# Fitting a minibinder to a substrate-binding domain

How does a small helical protein hold on to a surface that offers mostly hydrocarbon and exposed backbone? The target is a substrate-binding domain-containing protein from Alphaproteobacteria. At this site, nonpolar side chains from strands, a helix and a loop lie side by side, with aspartates nearby. A binder has to cover that uneven surface closely while leaving polar groups with partners or access to water.

Target sequence: MRIGALSTLSRNFQIGFLAPIIGCQDVEIVLRSGSANVLFEALQVMALDVVLTTEPPARDVFSSFIAHRVAEQKVLLHGTPHRLRHATLEEMLREEPVILPTDSSIRTGFDSLITRLGLRPQVAAEVDDMAMIRLLAREDAGLAITPAVVLADELREGLLVTAPFDLDIGEDFYAVTL

Starting 76-residue binder: DDILDRFEKYFDNPFLKFWIILFKQKLRKADDSDDEDSEEERRRLLRIFKSIYEKYRDEFSEEEAEDMVFYLFLFN

This is the structural model for those sequences.
């Protein structure tokens, strides 16, 4: 089973997706990562069996693909406990640095949010990799803007905490096949 | 064929549903041919379905598990 995952996709999500076939002796798992276009081109020529992504393939280019929506997750703010002592979302975003994702629906949703609030948060880093966002949040660089699954271990251990504010930002996850 | 559709119905986990749909489609392709490679692929796919069922068996009630055994293993 040859699986391509969007390089910005969390490792914890990928493991959850694979769980039904992990340990199955009759299934060999081969994972690769890449950009959406590279992965979809590989799917088109049957070099991959499945593509994991956050956006469905463009129907006018990849009309033969079948997109299976396998999850929907809320995007929230997370950080070390001392960064989450604010009473309001506006106060928090005014005073705390953020770790911005790049070139994603999360970034678009966040930019819309801060525009509506009239805010310009301090940026600790701009990052295109959820694994790197996780590591930066662990090092107390600022607030991570992610689905909770990205930080599942850190949240369970209490190293990071989730702010109690709904951002009204969601992210869909797709498994795409021919 | 109808059995695999019923198997899919008993799982609410969308990840698990995806894998069942995918392997069901592969099984239908293997059934379209009579050659030795297609027969070996069909047997491999049926072992995959059994492995998935056994992994998630404990998530069913006794009644659901009995229905599942009836539908999965009558065709082995």

All structures and binding effects described here are computed by a prediction model, not measured at the bench. Each design is built on, and compared with, the best design so far. Mutations always refer to the binder.

## Helix 2 and the supporting face of helix 3

Problem: What happens with F15Y+F18W+I48F+K55I?

Solution: The combination is computed to be strongly unfavorable. In the starting binder, Phe15 lies against target Phe13, Gly16, Phe17 and Val70, while Phe18 covers Phe17 and the strand residues Val50, His68, Val70, Ala175 and Thr177. Larger rings may crowd these spots and the loop beside binder Ile48. Isoleucine also cannot replace the hydrogen bonds from binder Lys55 to the backbone of target Ala19 and Ile22. The mutant has no reliable placement, so these explanations are inferences.

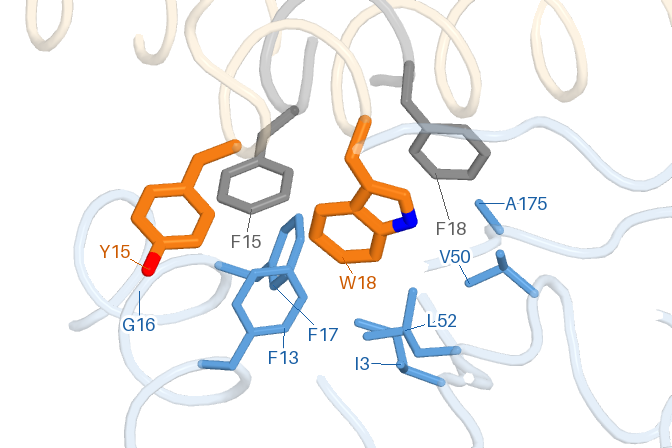
F18W and F15Y near target Phe13, Phe17 and Val50, with old side chains gray, new ones orange and target residues blue. Only one of the repeated predictions is pictured each time, with dashes for its possible hydrogen bonds; the text goes by what most predictions agree on, which may be fewer bonds.

Problem: How does P14Y+F18P, within helix 2, fare?

Solution: It is expected to hurt badly. Binder Pro14 normally touches target Val70, where tyrosine would need much more room. Proline at position 18 removes a broad aromatic contact and lacks the amide hydrogen a helix uses. Either could explain why the binder finds no dependable position.

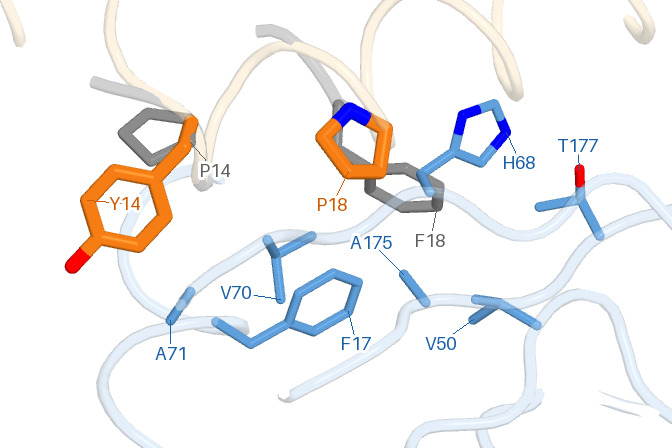
F18P and P14Y beside target Phe17, His68 and Val70.

Problem: What about F15A+L16F+R47K+I52V?

Solution: A large loss in predicted binding follows, with the docking left uncertain. Alanine gives up most of the surface of binder Phe15. Binder Leu16 and Ile52, which respectively touch and graze target Pro20, change size in opposite directions. Lysine keeps the charge of binder Arg47 but may not reproduce its salt bridge to target Asp26.

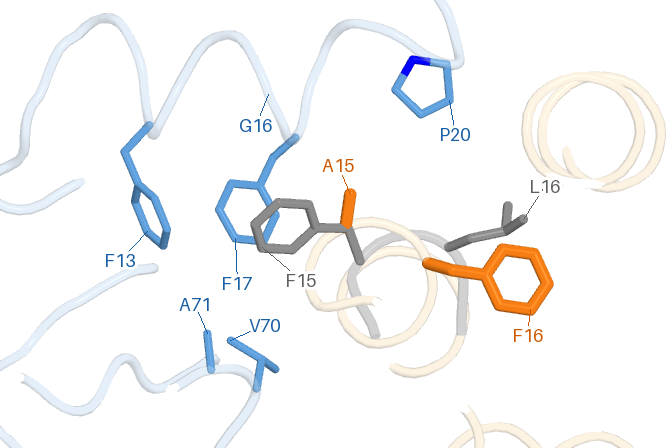
F15A and L16F near target Gly16, Phe17 and Pro20.

Problem: Does L22M+I48Y+K55Y help or hurt?

Solution: It is expected to hurt severely. Binder Leu22 contacts target Met1, and methionine is a mild replacement. The tyrosines on helix 3 look more disruptive: one replaces the compact Ile48 against target Cys24, Asp26 and Val27, and the other removes the hydrogen-bonding amine of Lys55. No clear complex emerges to test that reading.

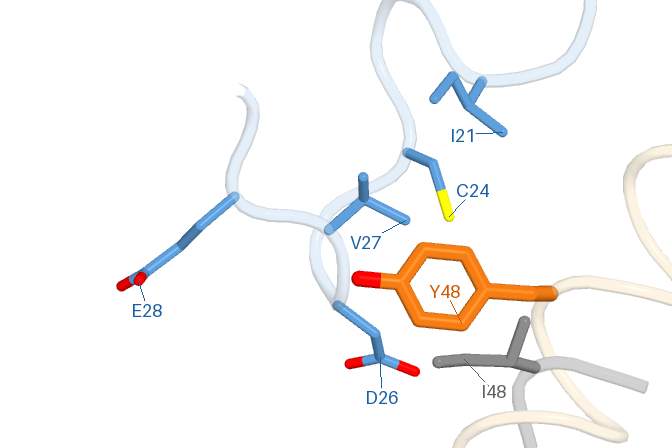
I48Y beside target Cys24, Asp26 and Val27.

Problem: Where does L16V+F18H+Y56M lead?

Solution: This set is computed to be highly unfavorable. Binder Leu16 and Tyr56 both lean on target Pro20, and both become smaller. Histidine keeps a ring at position 18 but puts polar nitrogens on a largely nonpolar patch, a plausible reason that no convincing bound arrangement appears.

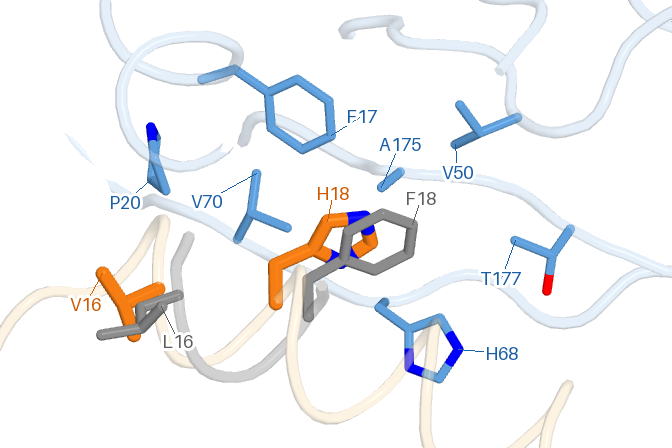
F18H and L16V with target Phe17, Pro20, Val50 and His68.

Problem: What does P14F+W19V do?

Solution: Predicted binding falls sharply, and the binder's placement becomes unreliable. Binder Trp19 spreads over target Met1, Ile3, Phe17, Pro20 and Ile21 and donates a hydrogen bond to the Phe17 backbone. Valine has neither the reach nor the donor. A ring replacing binder Pro14 may also crowd target Val70.

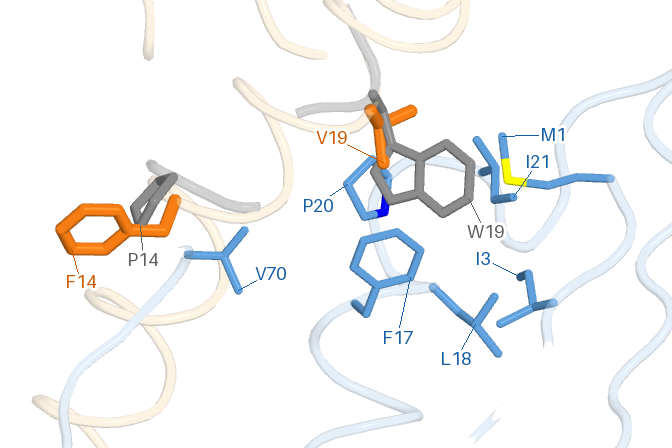
W19V and P14F near target Met1, Phe17, Ile21 and Val70.

Problem: How does the binder respond to L16E+L22K+F23W+K55L?

Solution: The changes are expected to hurt greatly. Charges replace the leucines facing target Pro20 and Met1, and burying a charge means paying to strip away its water. Binder Phe23, which contacts target Met1 and Ile21, grows larger, and Lys55 loses its amine. With no trustworthy complex, the blame cannot be divided.

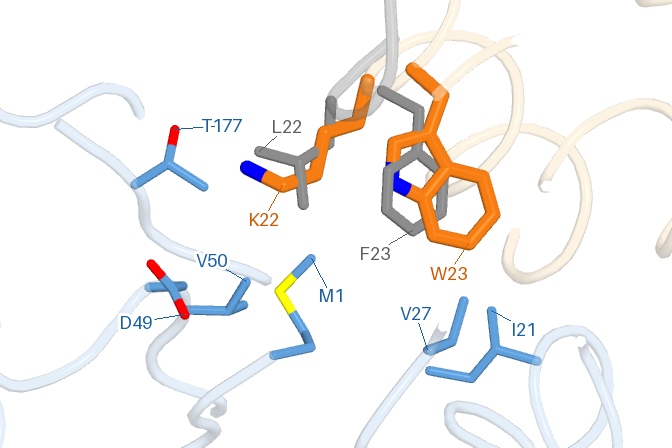
F23W and L22K beside target Met1, Ile21 and Asp49.

Problem: What is the effect of F15M+F18K+W19R+Y56A?

Solution: It is computed to be very unfavorable, and no docking is credible. Four aromatic side chains leave the interface at once. Positive charges replace binder Phe18 and Trp19 around target Phe17, probably a poor match for that greasy surface, while alanine at 56 offers little to target Pro20.

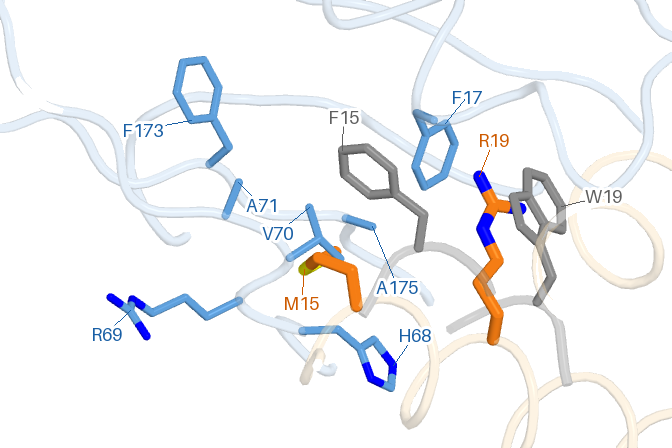
W19R and F15M, with the variant laid onto the earlier design's pose, near target Phe17, His68 and Val70.

Problem: And F18W+F23S+R47M+K55A?

Solution: These mutations are expected to hurt heavily, again leaving the complex undefined. Tryptophan may be too big for the spot that binder Phe18 fills, and serine too small to cover target Met1 and Ile21. The other two remove the groups that bond to target Asp26 and to the Ala19 and Ile22 backbone.

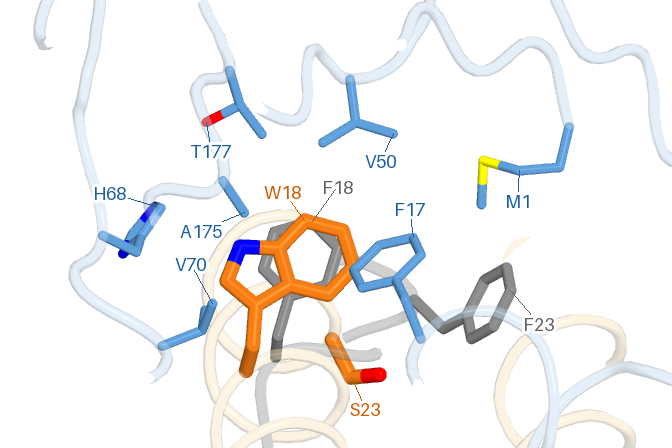
F18W and F23S with target Met1, Phe17, Val50 and His68.

Problem: What follows from F15Y+R44V+I48Y?

Solution: The result is computed to be markedly unfavorable. Valine cannot make the hydrogen bond from binder Arg44 to the backbone of target Asp26. The tyrosines add a hydroxyl near target Phe17 and bulk near Val27, though the uncertain docking hides which matters. Every design so far is set aside, and the starting binder remains the reference.

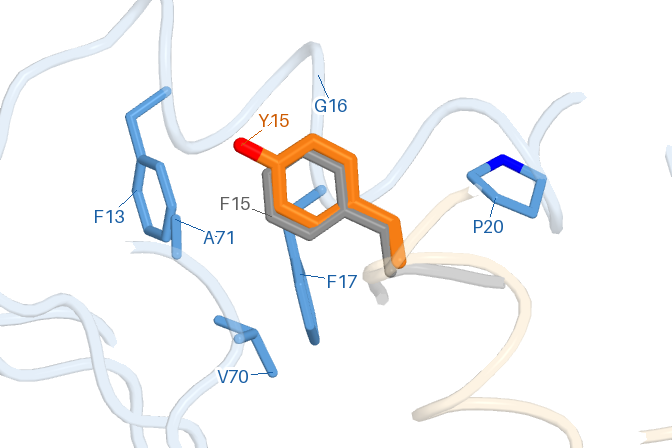
F15Y near target Phe13, Gly16, Phe17 and Val70.

## Around the target's Met1 and Asp49

Problem: How does L16V+L22F compare?

Solution: The pair is expected to help. Binder Val16 keeps the contact with target Pro20. Where Leu22 reached only target Met1, Phe22 also reaches Val50 and Thr177, and binder Trp19 now touches Val50 too. Wider nonpolar coverage is the likely benefit, although neither mutation is tested alone. This becomes the best design so far.

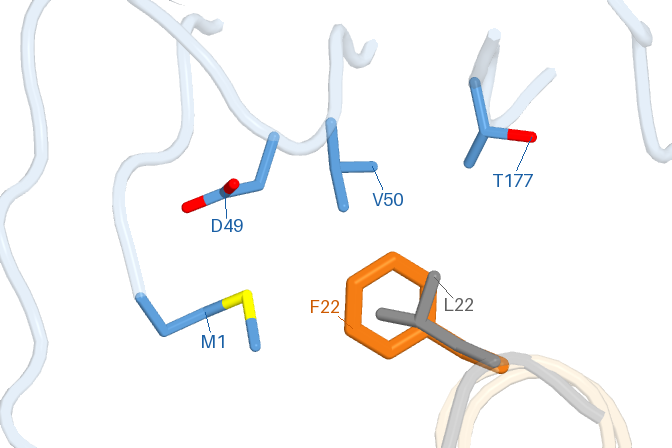
L22F beside target Met1, Val50 and Thr177.

Problem: What comes of adding D1S+K26R+M68I+V69R?

Solution: The addition is computed to be favorable, and all four mutations are kept. Binder Lys26 had no steady partner, whereas Arg26 forms a salt bridge with target Asp49. Arginine's longer reach and broad guanidinium group suit a carboxylate, which may explain the gain. The other three, at the binder's N terminus and in helix 4, make no lasting target contact but could affect its fold.

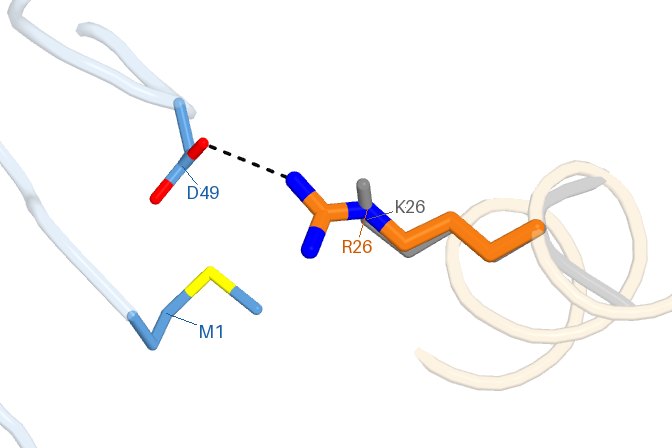
K26R near target Asp49 and Met1.

## The rim and the aromatic center

Problem: Does Q25K+F49M+E64Q change anything?

Solution: It is computed to be roughly neutral and is not kept. Unlike the glutamine it replaces, binder Lys25 hydrogen-bonds to the backbone of target Leu178, but binder Ser51 loses its contact with target Cys24. Positions 49 and 64 stay clear of the target. An exposed hydrogen bond competes with water, so it may add little.

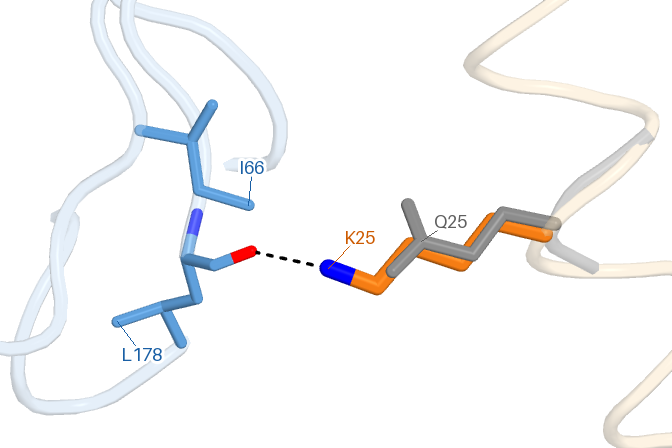
Q25K near target Ile66 and Leu178.

Problem: What about I21S+S51F+F75L?

Solution: This design is expected to help and becomes the best design so far. On helix 3, Ser51 touched only target Cys24, while Phe51 lies along loop residues Ile21, Ile22, Gly23 and Cys24. That coverage plausibly outweighs two losses: binder position 21 no longer grazes target His68, and Trp19 leaves target Val50. Leu75, in helix 4, makes no steady contact.

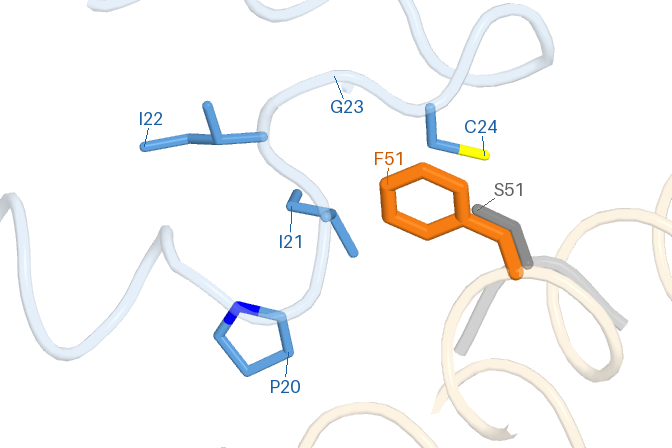
S51F along target Ile21, Ile22, Gly23 and Cys24.

Problem: How does W19F+F22M fare?

Solution: The effect is computed to be about neutral, so neither mutation is kept. Binder Phe19 loses target Ile3 and the hydrogen bond to Phe17, but gains Leu18 and keeps Met1, Phe17, Pro20 and Ile21. Binder Met22 holds only Met1, and Phe51 slips off target Ile22. The contacts do not explain why these losses cost so little, but neither the indole at 19 nor the ring at 22 appears essential.

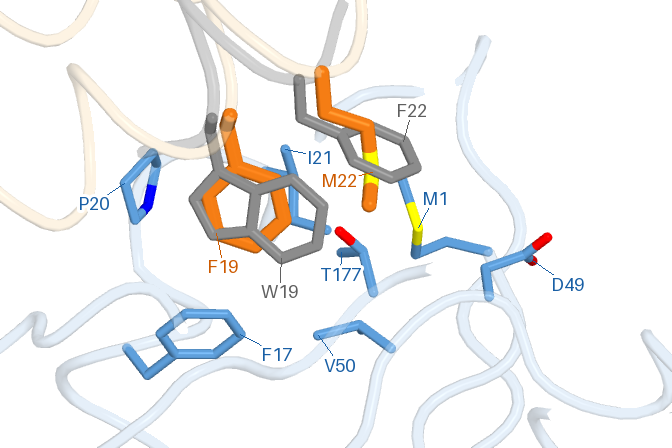
W19F and F22M with target Met1, Phe17, Pro20 and Val50.

Problem: What happens with F15I+Q25K+F51S+F60I?

Solution: The combination is computed to be favorable and is kept. Binder Ile15 retains target Phe17 and Val70, gives up Phe13, Gly16 and Ala71, and reaches Pro20, which binder Val16 releases. The restored Ser51 only brushes target Cys24, Lys25 only skims target Ile66 and His68, and loop residue Ile60 has no steady contact. The contacts offer no clear reason for the gain. Isoleucine may seat helix 2 better, and the ring at 51 proves dispensable in this setting.

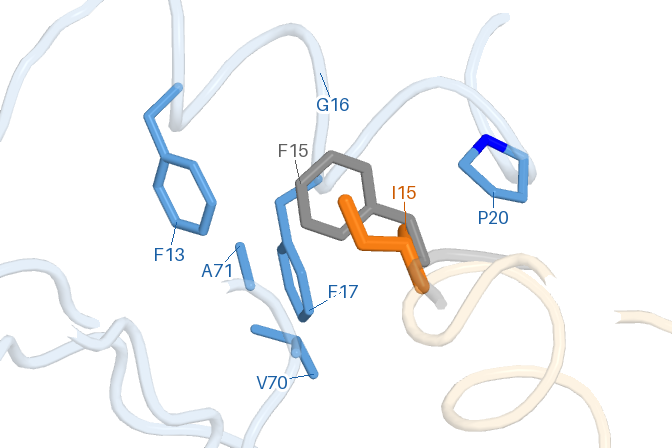
F15I near target Phe17, Pro20 and Val70.

## The whole interface

That last design is the best overall, with a confidently modelled interface and predicted binding far better than the start. It carries D1S+F15I+L16V+I21S+L22F+Q25K+K26R+F60I+M68I+V69R+F75L.

Final sequence: SDILDRFEKYFDNPIVKFWISFFKKRLRKADDSDDEDSEEERRRLLRIFKSIYEKYRDEISEEEAEDIRFYLFLLN

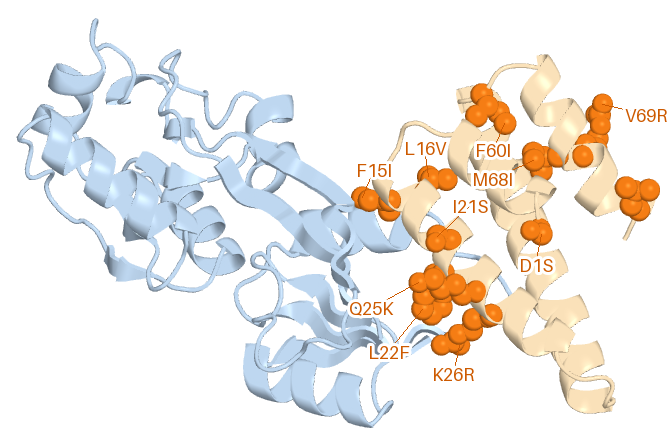
The final complex, with the target pale blue, the binder pale orange and side chains that differ from the start as orange spheres.

What does this target want? The predictions favor a nonpolar face on binder helix 2, surrounding target Phe17 and extending to Met1 and the strands. That means phenylalanine at 18, tryptophan or phenylalanine at 19, and phenylalanine at 23, with proline at 14 and isoleucine at 15 against target Val70. Position 22 suits a sizeable hydrophobic residue, with phenylalanine covering the most.

Around this center, they favor Arg26 opposite target Asp49, Arg44 and Arg47 at target Asp26, and Lys55 against the backbone of target Ala19 and Ile22. Binder Ile48 by the target loop and Tyr56 on target Pro20 complete the fit.

They argue against charges in the nonpolar center, small residues at 19 or 23, bulky rings at 14 or 48, replacing Phe18, and removing the polar groups of helix 3. Since every mutation is tested in company, these cautions rest on combinations and remain inferences for any single position.